Biochemist: What is the target, and where is the site?

Structural biologist: It is a glutaredoxin domain-containing protein from Caudoviricetes, the tailed phages. The site lies mainly on two helical stretches.

Biochemist: The target sequence is: MVKVYSKYNCKNCKQVKRLLKFSEIDYVEINVEDNEEAFKYVKEELGFSNLPVIVAQDVEPFEFNSIKVNEFVKSHAHG

Our starting antibody Fv is: VH: QITLKESGPTLVKPTQTLTLTCTFSGFSLTTPFMGVSWIRQPPGKALEWLASILWSDLIQYNPSLKSRLTVTKDTSKNQVVLTMTNMDPVDTATYYCARVDKRLIDYWGQGTLVTVSS VL: DIQMTQSPSSLSTSVGDRVTITCRASQDIEDELAWYQQKPGKAPKLLIYDATSLQSGVASRFSGSGSGTDFTFTISSLQPEDVATYFCQQYYGSHWTFGQGTKLEIK

This is the structural model for those sequences.
Amino acid sequence: MVKVYSKYNCKNCKQVKRLLKFSEIDYVEINVEDNEEAFKYVKEELGFSNLPVIVAQDVEPFEFNSIKVNEFVKSHAHG
Amino acid sequence: QITLKESGPTLVKPTQTLTLTCTFSGFSLTTPFMGVSWIRQPPGKALEWLASILWSDLIQYNPSLKSRLTVTKDTSKNQVVLTMTNMDPVDTATYYCARVDKRLIDYWGQGTLVTVSS
Amino acid sequence: DIQMTQSPSSLSTSVGDRVTITCRASQDIEDELAWYQQKPGKAPKLLIYDATSLQSGVASRFSGSGSGTDFTFTISSLQPEDVATYFCQQYYGSHWTFGQGTKLEIK
Repeated sequence: MVKVYSKYNCKNCKQVKRLLKFSEIDYVEINVEDNEEAFKYVKEELGFSNLPVIVAQDVEPFEFNSIKVNEFVKSHAHG
Repeated sequence: QITLKESGPTLVKPTQTLTLTCTFSGFSLTTPFMGVSWIRQPPGKALEWLASILWSDLIQYNPSLKSRLTVTKDTSKNQVVLTMTNMDPVDTATYYCARVDKRLIDYWGQGTLVTVSS
Repeated sequence: DIQMTQSPSSLSTSVGDRVTITCRASQDIEDELAWYQQKPGKAPKLLIYDATSLQSGVASRFSGSGSGTDFTFTISSLQPEDVATYFCQQYYGSHWTFGQGTKLEIK
């Protein structure tokens, strides 16, 4: 399961979600402004400050980085 | 200035394979979130999306045509190539290539009319 | 796949009139809808993206509204140069589709 941690009015979150949909990569969105446990997880446990954050079982969690997004999509896309 | 241009044969016989090349300038497919789409329009009819290829090497095809379509890119030449097998007279259309920027088709080539007839 | 149903298929009206064209998606596409203008013998030109955002260099008389499944394109005051066919297009998900088009003419 791919989890996308996001917030409201986040341009990078919108771009990443659209790319995942184009790539046919299923994901669940978790808005950290609506979920205090998710906010603490991202900020305190993962130590990330930049959204979106991607969490999946087969990769290390990462915060927004266009190179890492590209690598993630290429490794998970059907083609 | 962003430009795209389609090139290839304008007349193809039924059952032949069509190969069209999109040559573009003013942007690069090495830039994140850039892509190229192929779209066609039969005379007097609606636009039909054929395929998109992204900077990430991801390709998506129109599912009704997927078995007949192949798209490749040559980033160093700023080219994208469409191949469509087993052409039929119903495939007569103007074929466009266009830039995708963050999933938005924003700049179009002038188009090339491909006629499929015996 | 997501079908886009556009109405009306053709429209004839006068210079200065308000023009409204609608587009309905067969499923929720959020705001991932664009509007294009196509003049005879020309490639389409992007006018509106993300349902409501005006593309750079496009006249302010053009606008878009809606989200989800129902979308509206408006020309606030029709000009002679606006004679064209107008298309909506969804880019939600992995397979993109266009509406059938609306041919706009001046009486």

Numbering is sequential along each chain, with HC and LC marking the antibody's heavy and light chains.

Structural biologist: All the structures and binding outcomes here are computational estimates, and none has been measured.

Biochemist: Each variant builds on the best design so far, the template. LC S94 touches target F22 and hydrogen-bonds to E24. Would ordering S to T at position 94 give me a better binder?

Structural biologist: No, a worse one is predicted. No reliable pose emerges, so crowding by the extra methyl is only a guess.

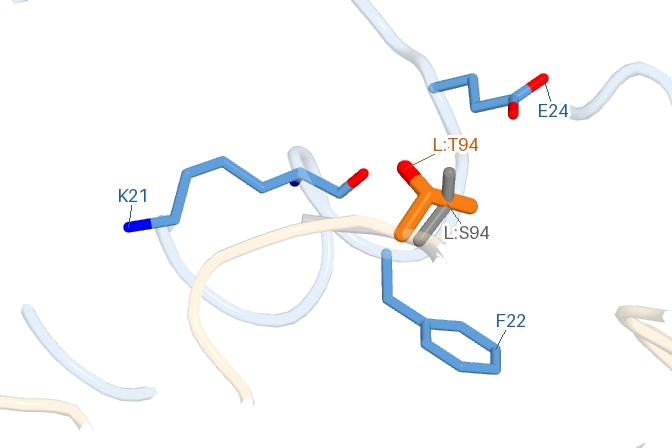
S to T at LC position 94, overlaid on the template's pose, with the old side chain gray, the new one orange, and target K21, F22 and E24 blue. In every panel, a dashed line is a polar contact in that particular model; the text goes by what most predictions agree on, which may be fewer bonds.

Biochemist: LC Y92 rests against target K21. Does Y to Q at position 92 enhance affinity?

Structural biologist: No, predicted affinity is comparable, so the template stays. Glutamine hydrogen-bonds to K21, perhaps compensating for the lost ring.

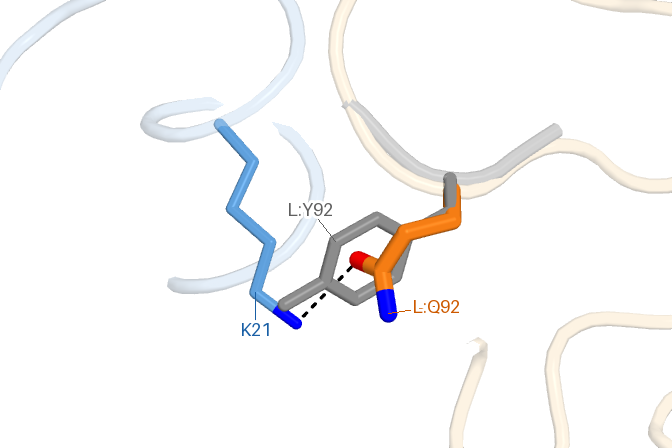
Y to Q at LC position 92, beside target K21.

Biochemist: HC L54 contacts target F22, and LC Y91 grazes target R18. True or false: L to G at HC position 54 plus Y to P at LC position 91 would outperform the template.

Structural biologist: False, it is expected to underperform, and its placement is uncertain. Glycine may remove packing and proline may distort the loop, but their effects can't be separated.

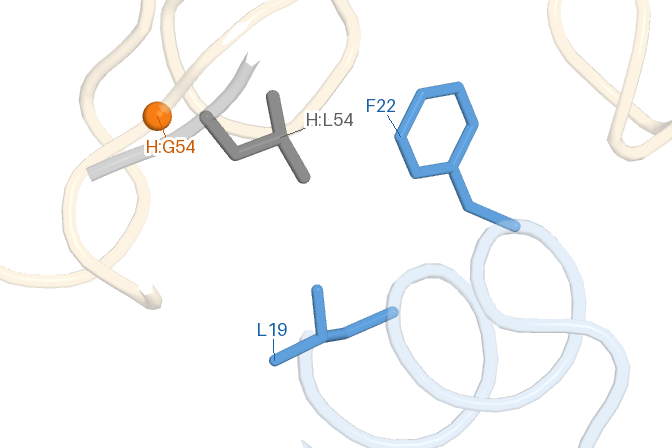
L to G at HC position 54, with target L19 and F22.

Biochemist: HC S56, in CDR-H2, lies against target K74. Should S to K at position 56 go into affinity maturation?

Structural biologist: No, it seems to undermine predicted binding severely. There is no dependable pose, though repulsion from K74 is plausible.

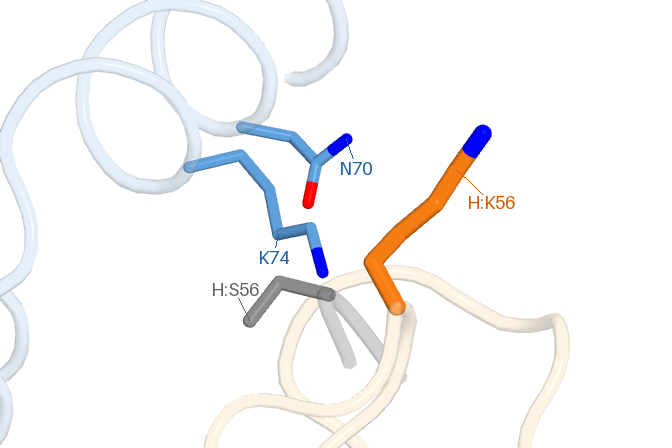
S to K at HC position 56, with target N70 and K74.

Biochemist: HC F33, in CDR-H1, just brushes target Q15 and L19. If F to R at position 33 were the only difference, would binding remain the same?

Structural biologist: No, it is predicted to decrease. The geometry is unresolved, but a charge may sit poorly near the nonpolar L19.

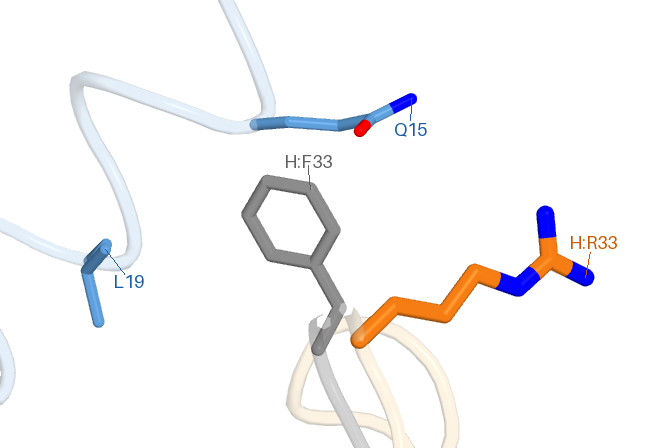
F to R at HC position 33, with target Q15 and L19.

Biochemist: HC W55 leans on target L19 and N70. Would W to S at position 55 give me a better binder?

Structural biologist: Yes, a better one is predicted, and it becomes the template. Serine hydrogen-bonds to N70, while HC P32 gains target I67 and N70, and HC F33 gains target S66. Removing the bulky ring may let CDR-H1 settle closer.

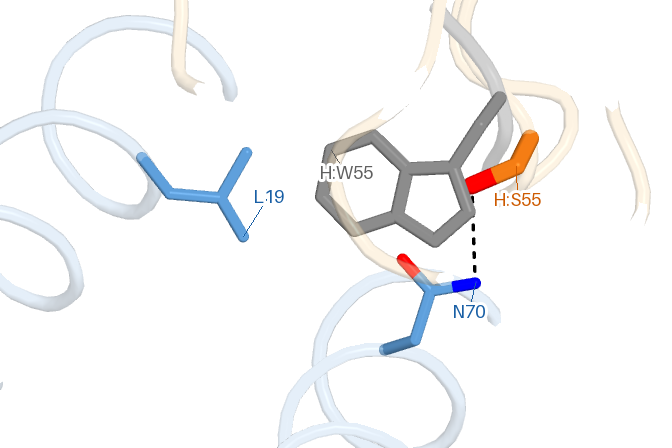
W to S at HC position 55, with target L19 and N70.

Biochemist: HC Q60 touches target F22 and hydrogen-bonds to its backbone. Does Q to L at position 60 enhance affinity?

Structural biologist: No, computed affinity is greatly diminished, with no trustworthy pose. Leucine's side chain cannot make that hydrogen bond, which probably matters.

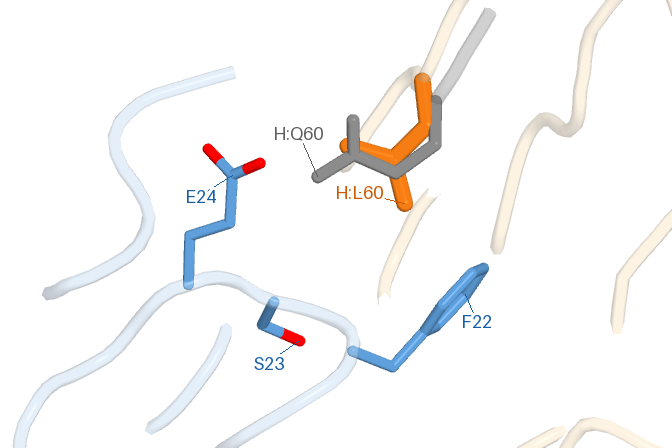
Q to L at HC position 60, with target F22, S23 and E24.

Biochemist: LC G93 skims target K21 and F22, beside the bond from LC S94 to target E24. True or false: G to S at position 93 with S to A at position 94 would outperform the template.

Structural biologist: False, it is predicted to underperform badly and can't be placed reliably. Losing either the hydroxyl at 94 or glycine's flexibility could be responsible.

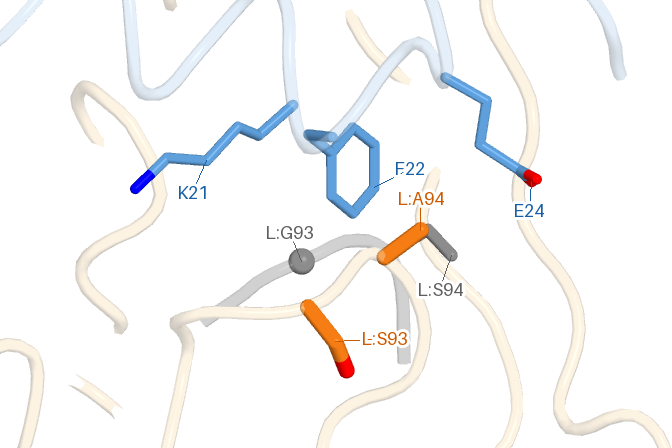
G to S at LC position 93 and S to A at 94, with target K21, F22 and E24.

Biochemist: LC D31 forms salt bridges with target K14 and R18. Should D to I at position 31 go forward, together with S to P at LC position 94, the partner of target E24?

Structural biologist: No, the pair seems to weaken modelled binding sharply. No convincing pose is available, but both swaps remove polar groups that held the target, so either could contribute.

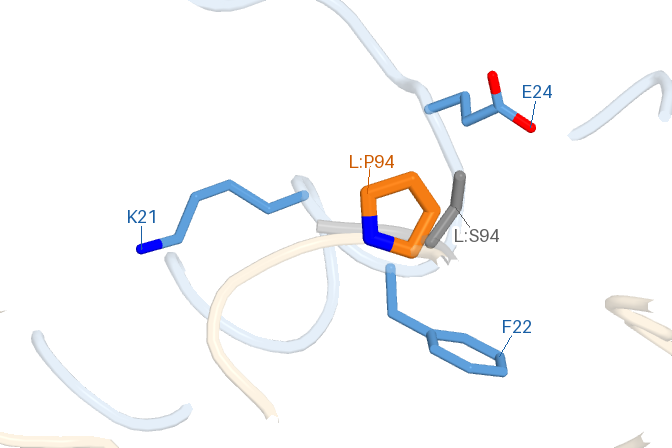
S to P at LC position 94, with target K21, F22 and E24.

Biochemist: HC P32 sits against target S66, I67 and N70. With only P to A at position 32, would binding remain the same?

Structural biologist: No, it is expected to decrease. Alanine keeps only S66, suggesting that the proline ring supplies useful packing along this helix.

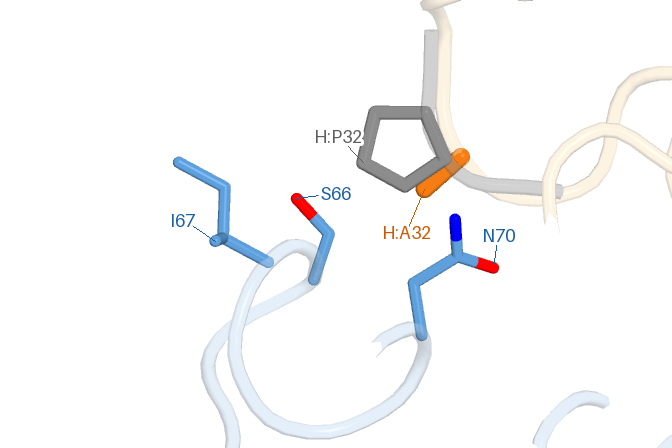
P to A at HC position 32, with target S66, I67 and N70.

Biochemist: LC E32, in CDR-L1, salt-bridges target R18 and K21. Would ordering E to A at position 32 give me a better binder?

Structural biologist: Yes, a far better one by prediction, and it becomes the template. Alanine still touches R18, and LC E30 switches its salt bridge from K21 to R18. The loop may have been crowded with acids, but the contacts don't explain so large a gain.

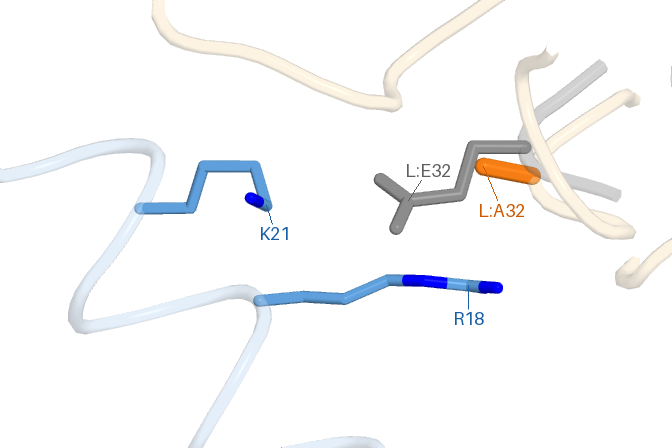
E to A at LC position 32, with target R18 and K21.

Biochemist: HC S56 now meets target V73 and K74, and LC Y92 meets target K21. Does S to G at HC position 56 with Y to R at LC position 92 enhance affinity?

Structural biologist: No, predicted affinity is diminished. Glycine hardly reaches the target, arginine puts a positive charge near K21, and LC E30 and A32 lose target R18. Either swap could be at fault.

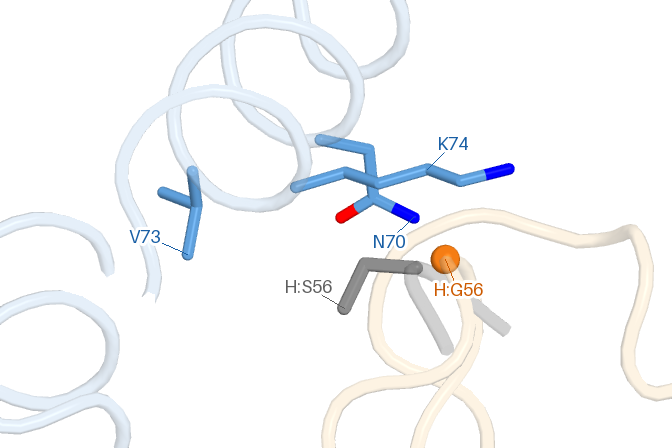
S to G at HC position 56, with target N70, V73 and K74.

Biochemist: HC L58 contacts target F22 and S23. True or false: L to V at position 58 would outperform the template.

Structural biologist: True, it is predicted to, and we carry it forward. Valine keeps both contacts and HC S52 regains one with F22, although HC R103 loses target Q15 and L19. A smaller side chain may fit better, but the contacts give no clear reason.

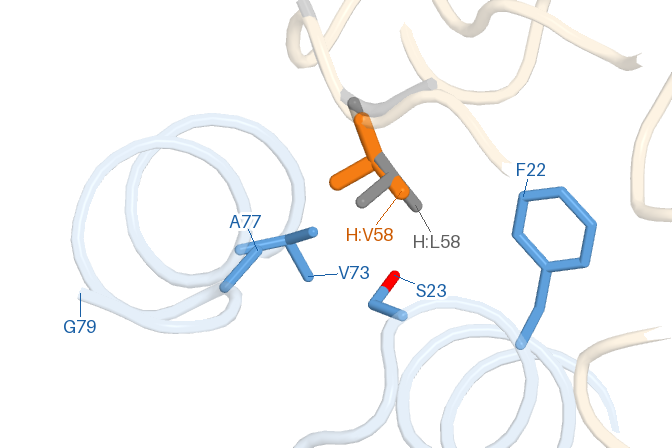
L to V at HC position 58, with target F22, S23, V73 and A77.

Biochemist: HC S56 still touches target V73 and K74, while HC R103, in CDR-H3, presses against target R18. Should S to E at position 56 with R to M at position 103 go into maturation?

Structural biologist: Yes, the pair seems to boost predicted binding and joins the template. Glutamate contacts target L19 and V73 and hydrogen-bonds to N70, while methionine lies across R18, L19 and F22. HC D57 and LC E30 lose salt bridges. Added packing and relief of the repulsion between arginines may outweigh that, though neither swap can take sole credit.

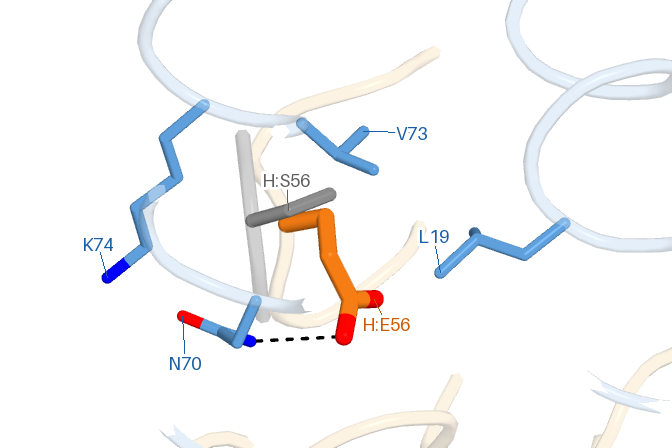
S to E at HC position 56, with target L19, N70, V73 and K74.

Biochemist: HC P32 touches target S66, I67 and N70, and LC D31 pairs with target K14 and R18. With P to K at HC position 32 and D to K at LC position 31, would binding remain the same?

Structural biologist: No, it is computed to decrease. The HC lysine keeps proline's partners, but the LC lysine loses the salt bridges, and HC S55 loses its bond to N70. I suspect the charge reversal, though it isn't isolated.

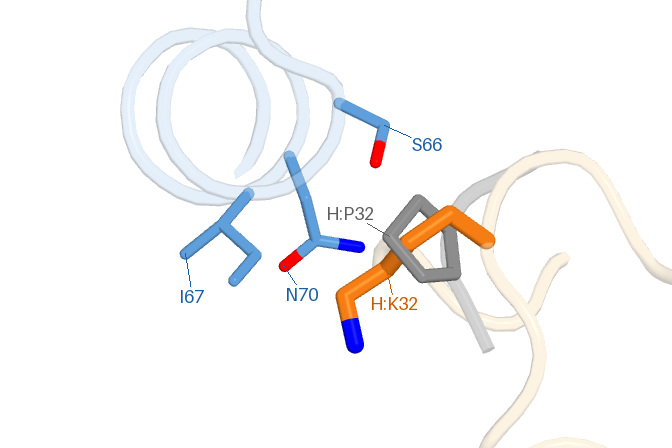
P to K at HC position 32, with target S66, I67 and N70.

Biochemist: LC Y91 now rests on target R18. Would Y to F at position 91 give me a better binder?

Structural biologist: No, an equivalent one is predicted, so tyrosine stays. Phenylalanine keeps the contact, suggesting that the hydroxyl adds little.

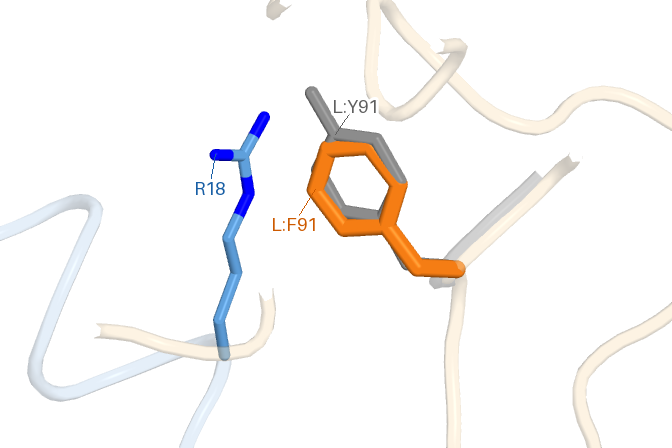
Y to F at LC position 91, beside target R18.

Biochemist: Which design is best overall?

Structural biologist: The one whose HC carries W to S at position 55, S to E at 56, L to V at 58 and R to M at 103, with E to A at LC position 32. It is predicted to bind far better than the start, with a confidently modelled interface.

Its sequence is: VH: QITLKESGPTLVKPTQTLTLTCTFSGFSLTTPFMGVSWIRQPPGKALEWLASILSEDVIQYNPSLKSRLTVTKDTSKNQVVLTMTNMDPVDTATYYCARVDKMLIDYWGQGTLVTVSS VL: DIQMTQSPSSLSTSVGDRVTITCRASQDIEDALAWYQQKPGKAPKLLIYDATSLQSGVASRFSGSGSGTDFTFTISSLQPEDVATYFCQQYYGSHWTFGQGTKLEIK

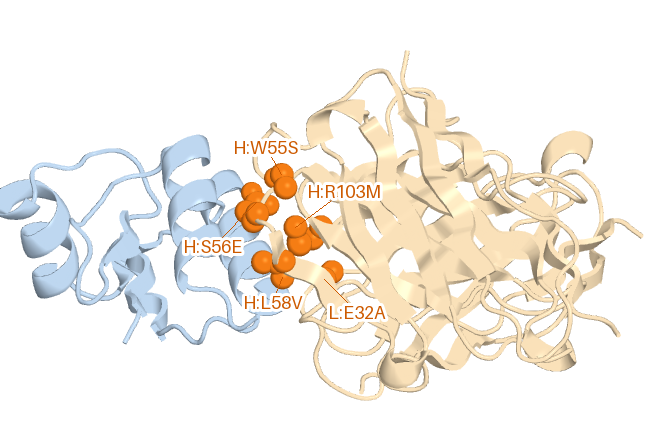
The final complex, with the target pale blue, the binder pale orange, and side chains that differ from the start as orange spheres.

Biochemist: So what does this target want from a binder?

Structural biologist: The predictions favor nonpolar side chains around target F22, here HC L54, V58 and M103 and LC W96, bordered by hydrogen bonds from HC Q60 and LC S94. Along target S66 to V73, they favor proline at HC 32, a small polar residue at HC 55 and, at least alongside HC M103, glutamate at HC 56. Target K14 and R18 pair with the acidic LC D31 and D50, yet LC 32 does better as alanine, and LC 91 accepts tyrosine or phenylalanine.

They disfavor positive side chains at HC 33 and 56, leucine at HC 60, and even threonine at LC 94. Positive charge at LC 31 or 92 also looks risky, although that evidence comes only from paired swaps.